Shaping a minibinder against a Hahella acetyltransferase

A phenylalanine on one of the target's strands, with tyrosines and glutamates for company, is the landmark of this site. The target is a protein from Hahella related to the histone acetyltransferase HPA2, and the binder is an 89-residue miniprotein.

Target sequence: MSCTIRKAKKEDFPVLRMLWQFYEYHNSYYTHEDIDHNGLFDIDDDYILATLEEKEECEVYLIISDQSVAGFLTIEPVEIRGKELLELADLFILPKYRSRGIASYAIKNMIFKEDKAWHISIYQGDTLALAFWKRIFHKLPFRSVGEISPPEVAGFYEFVVEAIAL

Starting binder: MEEKEKKRISYRERNITVNRIVTKLKRKYGIDNEDSREIGAILFEFMNRGLSVESFLDNKEELEEKLSKILSEEQIEDLLEEVRKALSR

The two are predicted to dock like this:
């Protein structure tokens, strides 16, 4: 399987907007957000466009499997206890491409580029994401994995993980 | 002397938090979908400015002014308390 991760461009807005709709559908299980009269979740098109134009500090990447879009991820700076960290904030894989190691590959490719601490935040109601991240913490060679308890934001599990360059 | 550690959370955490707060208000007060979406947009924009209790207090009067066009004073007080709870760590 050939998998690449590339930074999203402005021209990717149409596909990214739809991927984000699917992602919000998944999240609606625990956010309980309603769709509008056109059947759409309320995603922030302006924020997405600004991010694609590099006007926001968030970075968006497309995950490509065998020349097809398989999903997306986001990386965003956060500040935890006065320290600036990176967070792999969103990670969404289309159902066709799940259970093929693509999510794990993406995390490994994006996080283990350099010696850096990362923040991982998991909404407590998202039990699938929690199980997934627990597997990742055991599977990938993090120098350390530490839970922030109590969390900085109510209702989340939060971790700081230390990655080293491979 | 630094009174507080800086706190900045991701767009994802802000989005989830806002949606749950708005859902609570919608359920409690019967707020319709269009008003709920507007309330959410207002909250999201303000949380994007900073998430410390200090930053929230600096913006509270403006937030109340914008919300008063949609919500009663009682509803605004409930909303602000939910925001404070979410940011209170």
């Amino acid at each position: 399987m050939s998998c690449t991760i590339r930074k999203a461009k402005k021209e990717d807005f149409p596909v990214l907007r739809m991927l984000w709709q699917f992602y919000e559908y998944h999240n609606s299980y625990y956010t309980h957000e309603d769709i509008d009269h056109n059947g759409l979740f309320d995603i922030d098109d302006d924020y997405i466009l600004a991010t694609l134009e590099e006007k926001e500090e968030c970075e968006v990447y497309l995950i490509i499997s065998d020349q097809s879009v398989a999903g997306f991820l986001t990386i965003e700076p956060v500040e935890i206890r006065g320290k600036e960290l990176l967070e792999l904030a969103d990670l969404f894989i289309l159902p066709k491409y799940r259970s093929r190691g693509i999510a794990s590959y993406a995390i490994k490719n994006m996080i283990f580029k350099e010696d850096k601490a990362w923040h991982i935040s998991i909404y407590q109601g998202d039990t699938l994401a929690l199980a997934f991240w627990k597997r990742i913490f055991h599977k990938l060679p993090f120098r350390s994995v530490g839970e922030i308890s109590p969390p900085e934001v109510a209702g989340f599990y939060e971790f700081v993980v230390e990655a080293i360059a491979l | 002397m630094e009174e507080k550690e800086k706190k900045r959370i991701s767009y994802r955490e802000r989005n989830i938090t806002v949606n749950r707060i708005v859902t609570k208000l919608k359920r409690k007060y019967g707020i319709d979908n269009e008003d709920s979406r507007e309330i959410g947009a207002i909250l999201f924009e303000f949380m994007n400015r900073g998430l410390s209790v200090e930053s929230f207090l600096d913006n509270k009067e403006e937030l109340e002014e914008k919300l008063s066009k949609i919500l009663s004073e009682e509803q605004i007080e409930d909303l602000l308390e939910e925001v404070r709870k979410a940011l209170s760590r």

The structures and every gain or loss in binding are computed, and none is confirmed by measurement. The target's phenylalanine is F156, and the binder's first helix lies against it. Every substitution is made in the binder, on the current lead, which to begin with is the starting design.

The first trial is Y11L. Y11, in the first helix, rests against target Y47 and hydrogen bonds through its backbone to target E76. Assuming the binder acquires Y11L, the complex is predicted to be far less stable. No reliable pose emerges, so there are no new contacts to read. Leucine presumably cannot replace the broad aromatic face that meets Y47. The tyrosine stays.

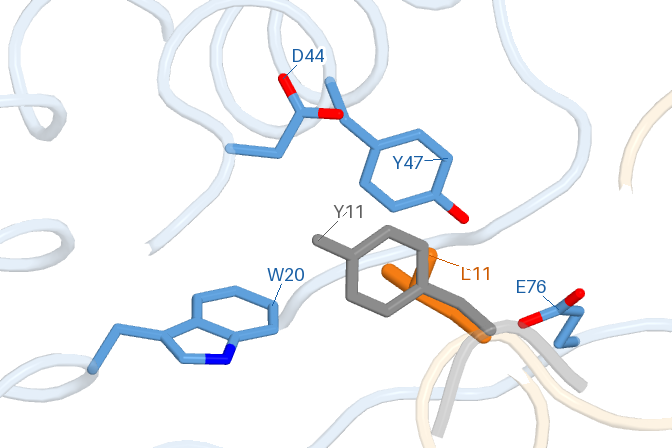
Y11L overlaid on the earlier pose, with the old side chain gray, the new one orange, and target W20, D44, Y47 and E76 blue. The close-ups each come from a single predicted structure, whose polar contacts are dashed; only those that persist from model to model count as bonds in the text.

Trial 2 is T23S, farther along that helix, where the threonine leans on target H32. Taken alone, this variant is expected to bind more tightly than the current lead. Serine keeps the H32 contact and hydrogen bonds to the target backbone at T31, H32 and E33. Shedding the methyl probably lets the hydroxyl settle closer to that stretch of main chain. T23S is carried forward.

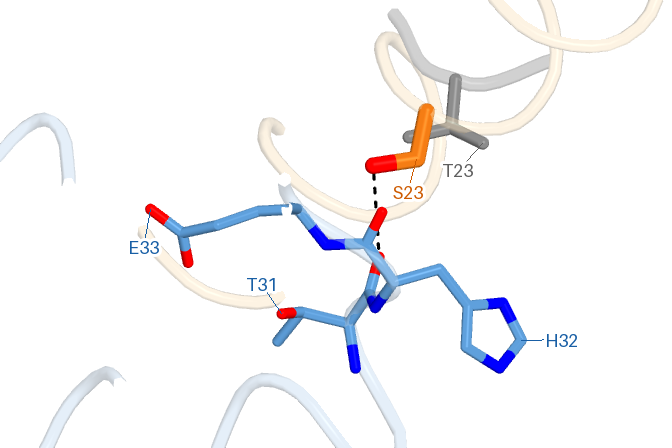
T23S beside target T31, H32 and E33.

Trial 3, L51F, changes a loop leucine that has no consistent contact with the target. Predicted affinity is higher. The phenylalanine reaches target V153, and binder N19 picks up a hydrogen bond to target E24. The longer ring seems to cover nonpolar surface that leucine falls short of. L51F joins the current lead.

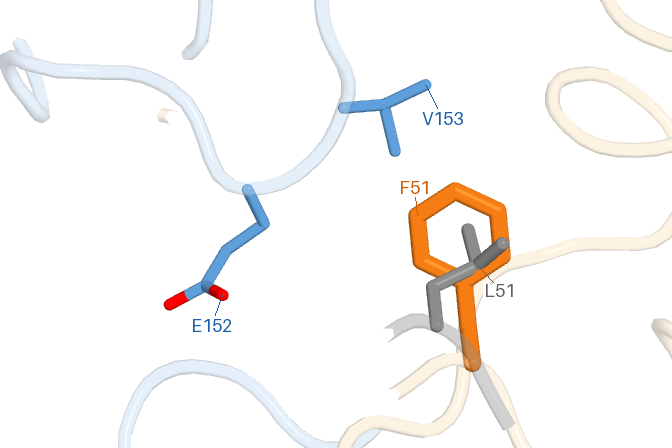
L51F with target E152 and V153.

Trial 4 is E13Q. This first-helix glutamate lies against target S121, V153 and F156 and hydrogen bonds to S121, with target E87 and E158 close by. The E13Q form performs better in the prediction. Glutamine keeps the packing and hydrogen bonds to E158, while the side chain of target S121 now bonds with binder R12. The likely gain is relief of repulsion: an amide has nearly the shape of a carboxylate, but can donate a hydrogen bond to a neighbouring acid. E13Q is kept.

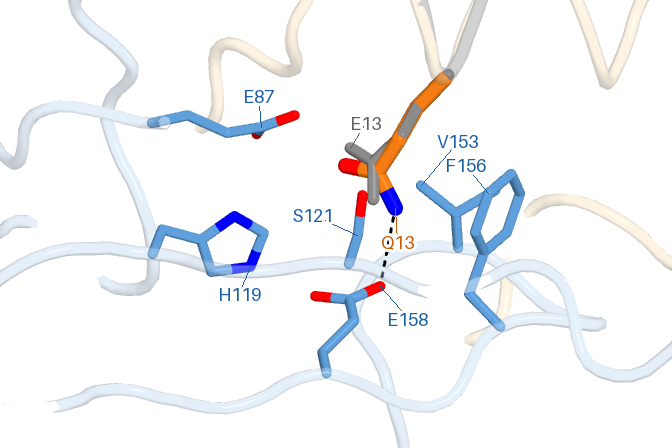
E13Q among target E87, S121, V153, F156 and E158.

Trial 5 combines E5L and S23I. E5, in the N-terminal loop, touches target R81 and bonds to the backbone of G82, while S23 bonds to the target backbone from T31 to E33. The computed outlook is strongly negative, and the binder finds no dependable pose. A branched side chain without a hydroxyl is the natural suspect at position 23, but the two effects cannot be separated. Both are dropped.

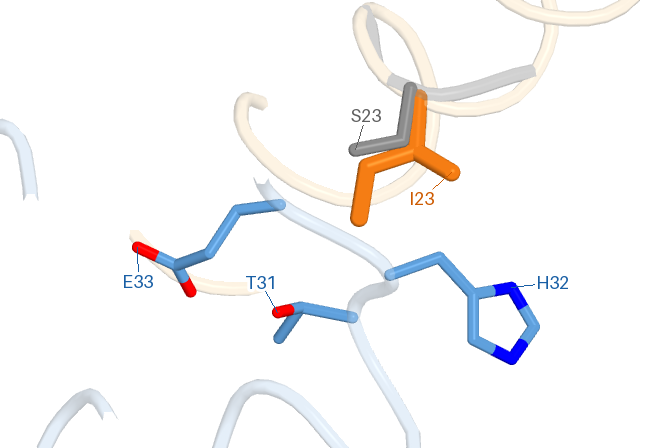
S23I overlaid on the earlier pose, by target T31, H32 and E33.

Trial 6 is R12K. In the first helix, R12 lies against target A89 and D90 and hydrogen bonds to the A89 backbone and to both backbone and side chain of S121. With lysine, the complex is predicted to be about as stable as before. K12 keeps the backbone bonds and A89 packing, but loses D90 and the serine side chain. Binder Y11 now touches target W20, and binder R14 pairs with target E76. Either long cation can apparently serve the backbone here. Arginine remains.

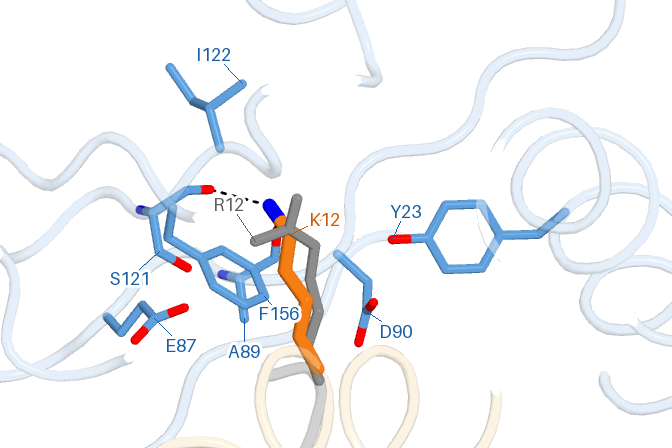
R12K with target E87, A89, D90 and S121.

Trial 7 is Q13R, replacing the glutamine that bonds to target E158 and rests on S121, V153 and F156. This variant is expected to bind far less tightly than the current lead. Yet arginine keeps that packing and forms salt bridges with target E87 and E158. Elsewhere, binder K7 loses target E152 and binder I16 loses target Y30. The longer side chain may fit only by disturbing the surrounding interface. Q13 stays.

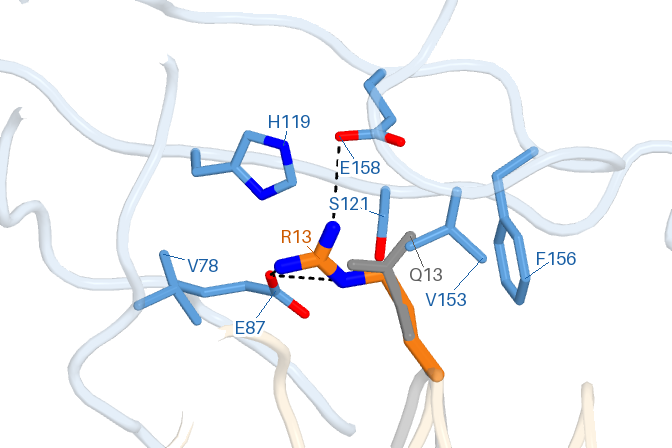
Q13R among target E87, S121, V153, F156 and E158.

Trial 8 pairs N48S in the second helix with S52T in the following loop, where neither original residue has a lasting target contact. Predicted affinity is similar. The replacements also stay clear of the target, which probably explains the indifference, though binder K7 loses its bond to the target E152 backbone. Neither is adopted.

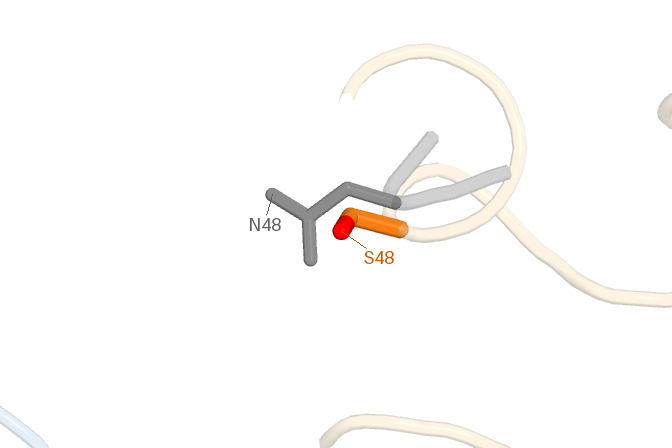
N48S, with no target residue near enough to draw.

Trial 9 is S10Y, just ahead of the first helix, where the serine hydrogen bonds to target E87. The S10Y form performs far worse in the prediction, with no trustworthy pose. Tyrosine also has a hydroxyl, but carries it much farther out, and there is probably no room for the ring against the target's strands. Serine is retained.

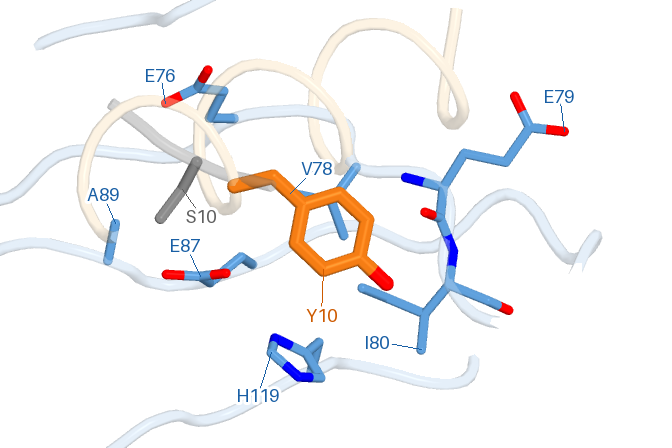
S10Y overlaid on the earlier pose, near target V78, I80, E87 and H119.

Trial 10 combines R8K with R12K. R8, in the N-terminal loop, lies against target E79 and pairs with it backbone to backbone, while R12 engages target A89, D90 and S121. The computed outlook is neutral. K8 preserves the E79 contacts and forms a salt bridge with target E57, and K12 behaves as before. A main-chain pairing would be expected to survive such a conservative swap. The current lead is unchanged.

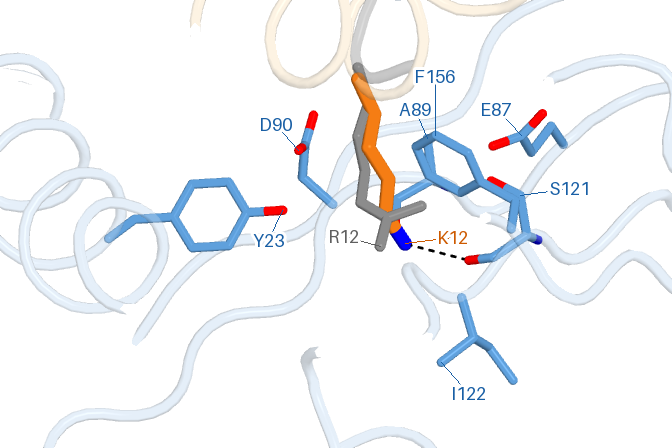
R12K in the double variant, with target A89, D90 and S121.

Trial 11 is R37N. From the second helix, R37 makes salt bridges with target D36 and D42 and bonds to the backbone of L40. Assuming the binder acquires R37N, modelled stability stays about the same. Asparagine merely touches D42. The lost ion pairs seem to be worth little, perhaps because water competes well for these loop aspartates. R37N is not taken up.

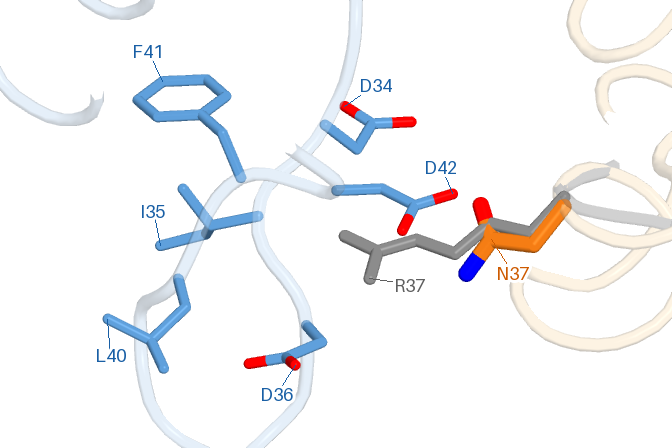
R37N by target D36, L40 and D42.

Trial 12, R37K, replaces the same arginine and its links to target D36, L40 and D42. The variant is expected to bind about as tightly as the current lead. Lysine retains only D42, touching it and forming a salt bridge. With asparagine doing equally well, charge appears optional here. R37 stays.

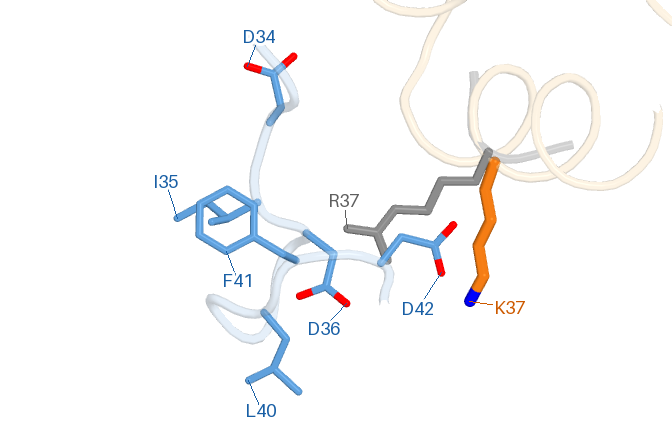
R37K by target D36, L40 and D42.

Trial 13 brings R20V and L87I together. R20, in the first helix, rests on target T31 and Y123 and hydrogen bonds to Y123 and the Y30 backbone. Binder L87, in the C-terminal loop, has no regular contact. Predicted affinity is higher. Valine keeps the packing without the hydrogen bonds, and isoleucine just grazes target E152. Binder S88 gains a backbone pairing with E152, and binder R37 trades its salt bridge with target D42 for a bond to the D34 backbone. A compact side chain at 20 or a better seated tail could be responsible, but neither substitution is tested alone. Both are carried forward.

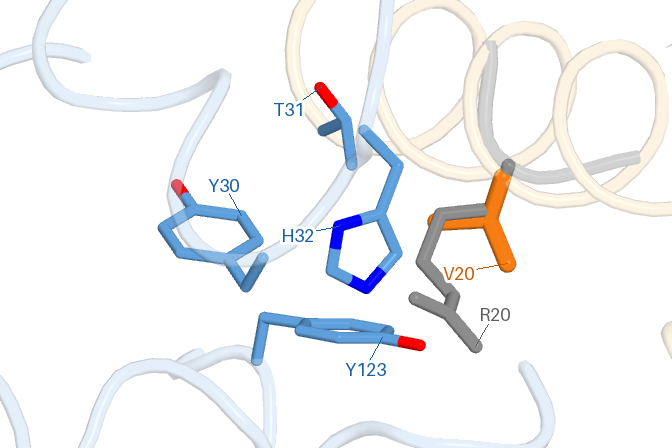
R20V against target Y30, T31 and Y123.

Trial 14 tries Q13R on this new background, where glutamine still bonds to target E158 and lies on S121, V153 and F156. The arginine form performs worse in the prediction. It again bridges to target E87 and E158 and now touches H119, but binder S88 loses target A154, and binder R89 loses target R81 and E152. Once more, local gains come with losses elsewhere, suggesting that fit outweighs charge complementarity. Glutamine stays.

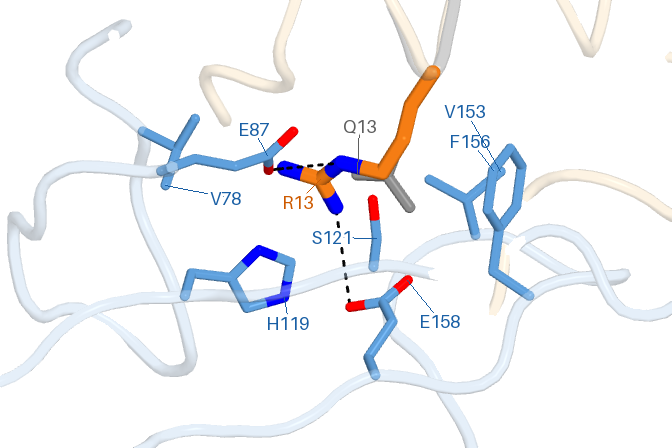
Q13R among target E87, H119, F156 and E158.

Trial 15 is N15R, at a first-helix asparagine that hydrogen bonds to target E24. The computed outlook is negative. Arginine bonds instead to the backbone of target D42, and although binder R37 regains its D42 salt bridge, binder N19, S23 and N33 each lose a contact along the target loop from H32 to I35. Arginine probably overshoots E24 and unsettles that edge. N15 is kept.

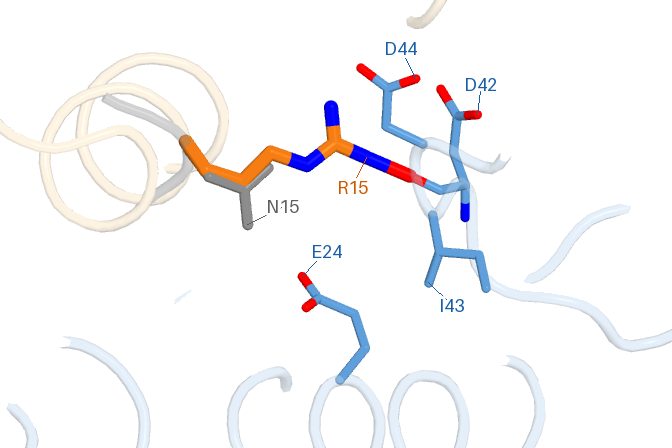
N15R with target E24, D42 and D44.

Trial 16 is A86E, in the fourth helix, where alanine pairs backbone to backbone with target A154. With glutamate, the complex is predicted to be less stable. That pairing survives, but binder S88 loses its bonds to the target P151 and E152 backbone, and binder N15 loses target E24. A larger, charged residue may disturb how the tail lies on this acidic target. Alanine remains.

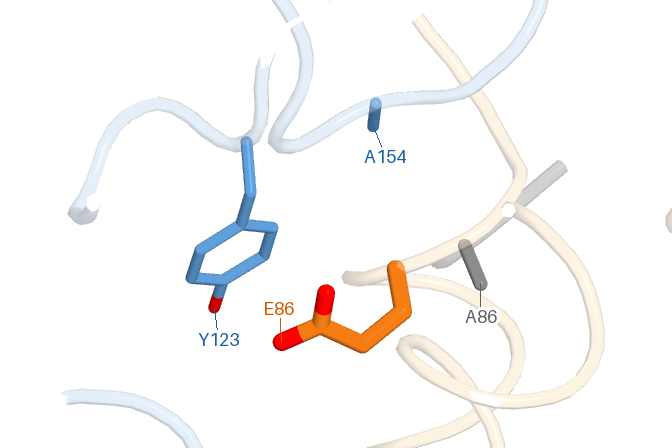
A86E near target Y123 and A154.

Trial 17 is E5Q, at a loop glutamate that now only brushes target R81. Taken alone, the variant is expected to bind as tightly as the current lead. Glutamine makes an equally faint contact with target E79, and binder R89 slips off target E152. Position 5 seems peripheral in this background, and E5 stays.

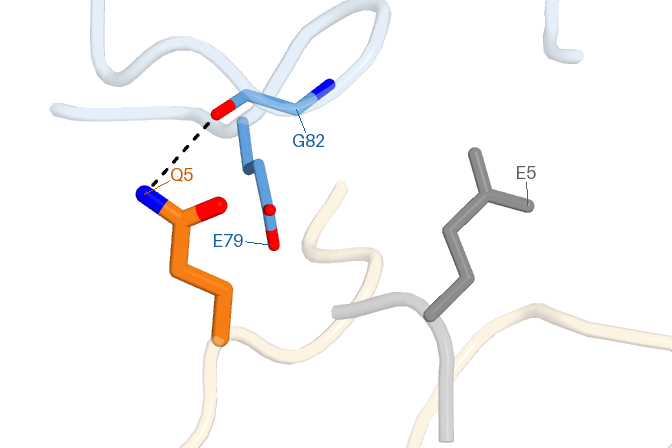
E5Q with the old binder overlaid on the new pose, near target E79 and G82.

Trial 18 returns to R12K, with the arginine lying against target A89 and D90 and bonding to S121. Predicted affinity is again similar. Lysine touches A89 and bonds to the A89 and S121 backbone, supporting the idea that either cation will do. R12 is retained.

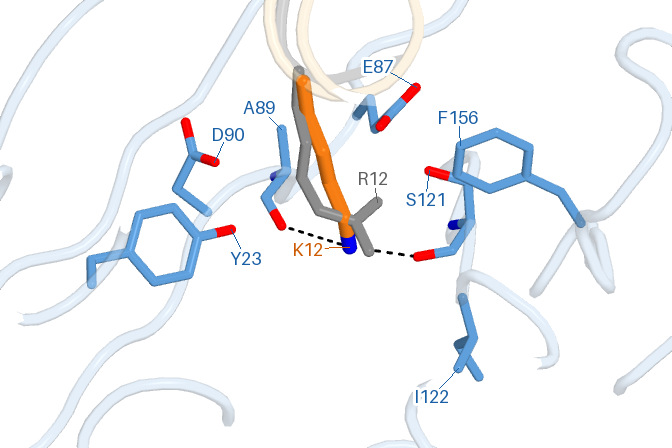
R12K with target A89, D90, S121 and I122.

The best design is the one from trial 13, carrying E13Q, R20V, T23S, L51F and L87I. It has a confidently modelled interface and is predicted to bind far better than the start.

Final binder: MEEKEKKRISYRQRNITVNVIVSKLKRKYGIDNEDSREIGAILFEFMNRGFSVESFLDNKEELEEKLSKILSEEQIEDLLEEVRKAISR

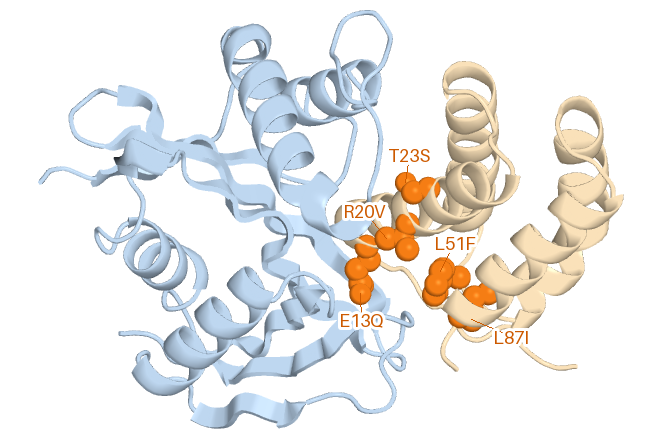
The whole final complex, with the target pale blue, the binder pale orange and the changed side chains as orange spheres.

The predictions favor an interface carried by the binder's first helix and the loop leading into it. They favor a small hydrogen-bonding residue at 10 for target E87, an aromatic at 11 for Y47, arginine or lysine at 12 for the A89 and S121 backbone, and a neutral amide at 13 beside F156 and E158. Asparagine suits 15, facing target E24, and serine suits 23, against the backbone from T31 to E33. Phenylalanine at 51 covers target V153. Isoleucine at 16, never varied, rests on target Y30, Y123 and F156, while valine at 20 and isoleucine at 87 are supported only as a pair. Alanine at 86 goes with a tail that bonds along the target backbone from P151 to A154. Positions 8, 37, 48 and 52 tolerate the swaps tried, as does position 5 with glutamine.

The predictions argue against bulk at 10, leucine at 11, acids at 13 or 86, and E5L together with S23I. They also discourage arginine at 13 or 15: acidic as this site is, it appears to reward close fit and well-placed hydrogen bonds more than added positive charge.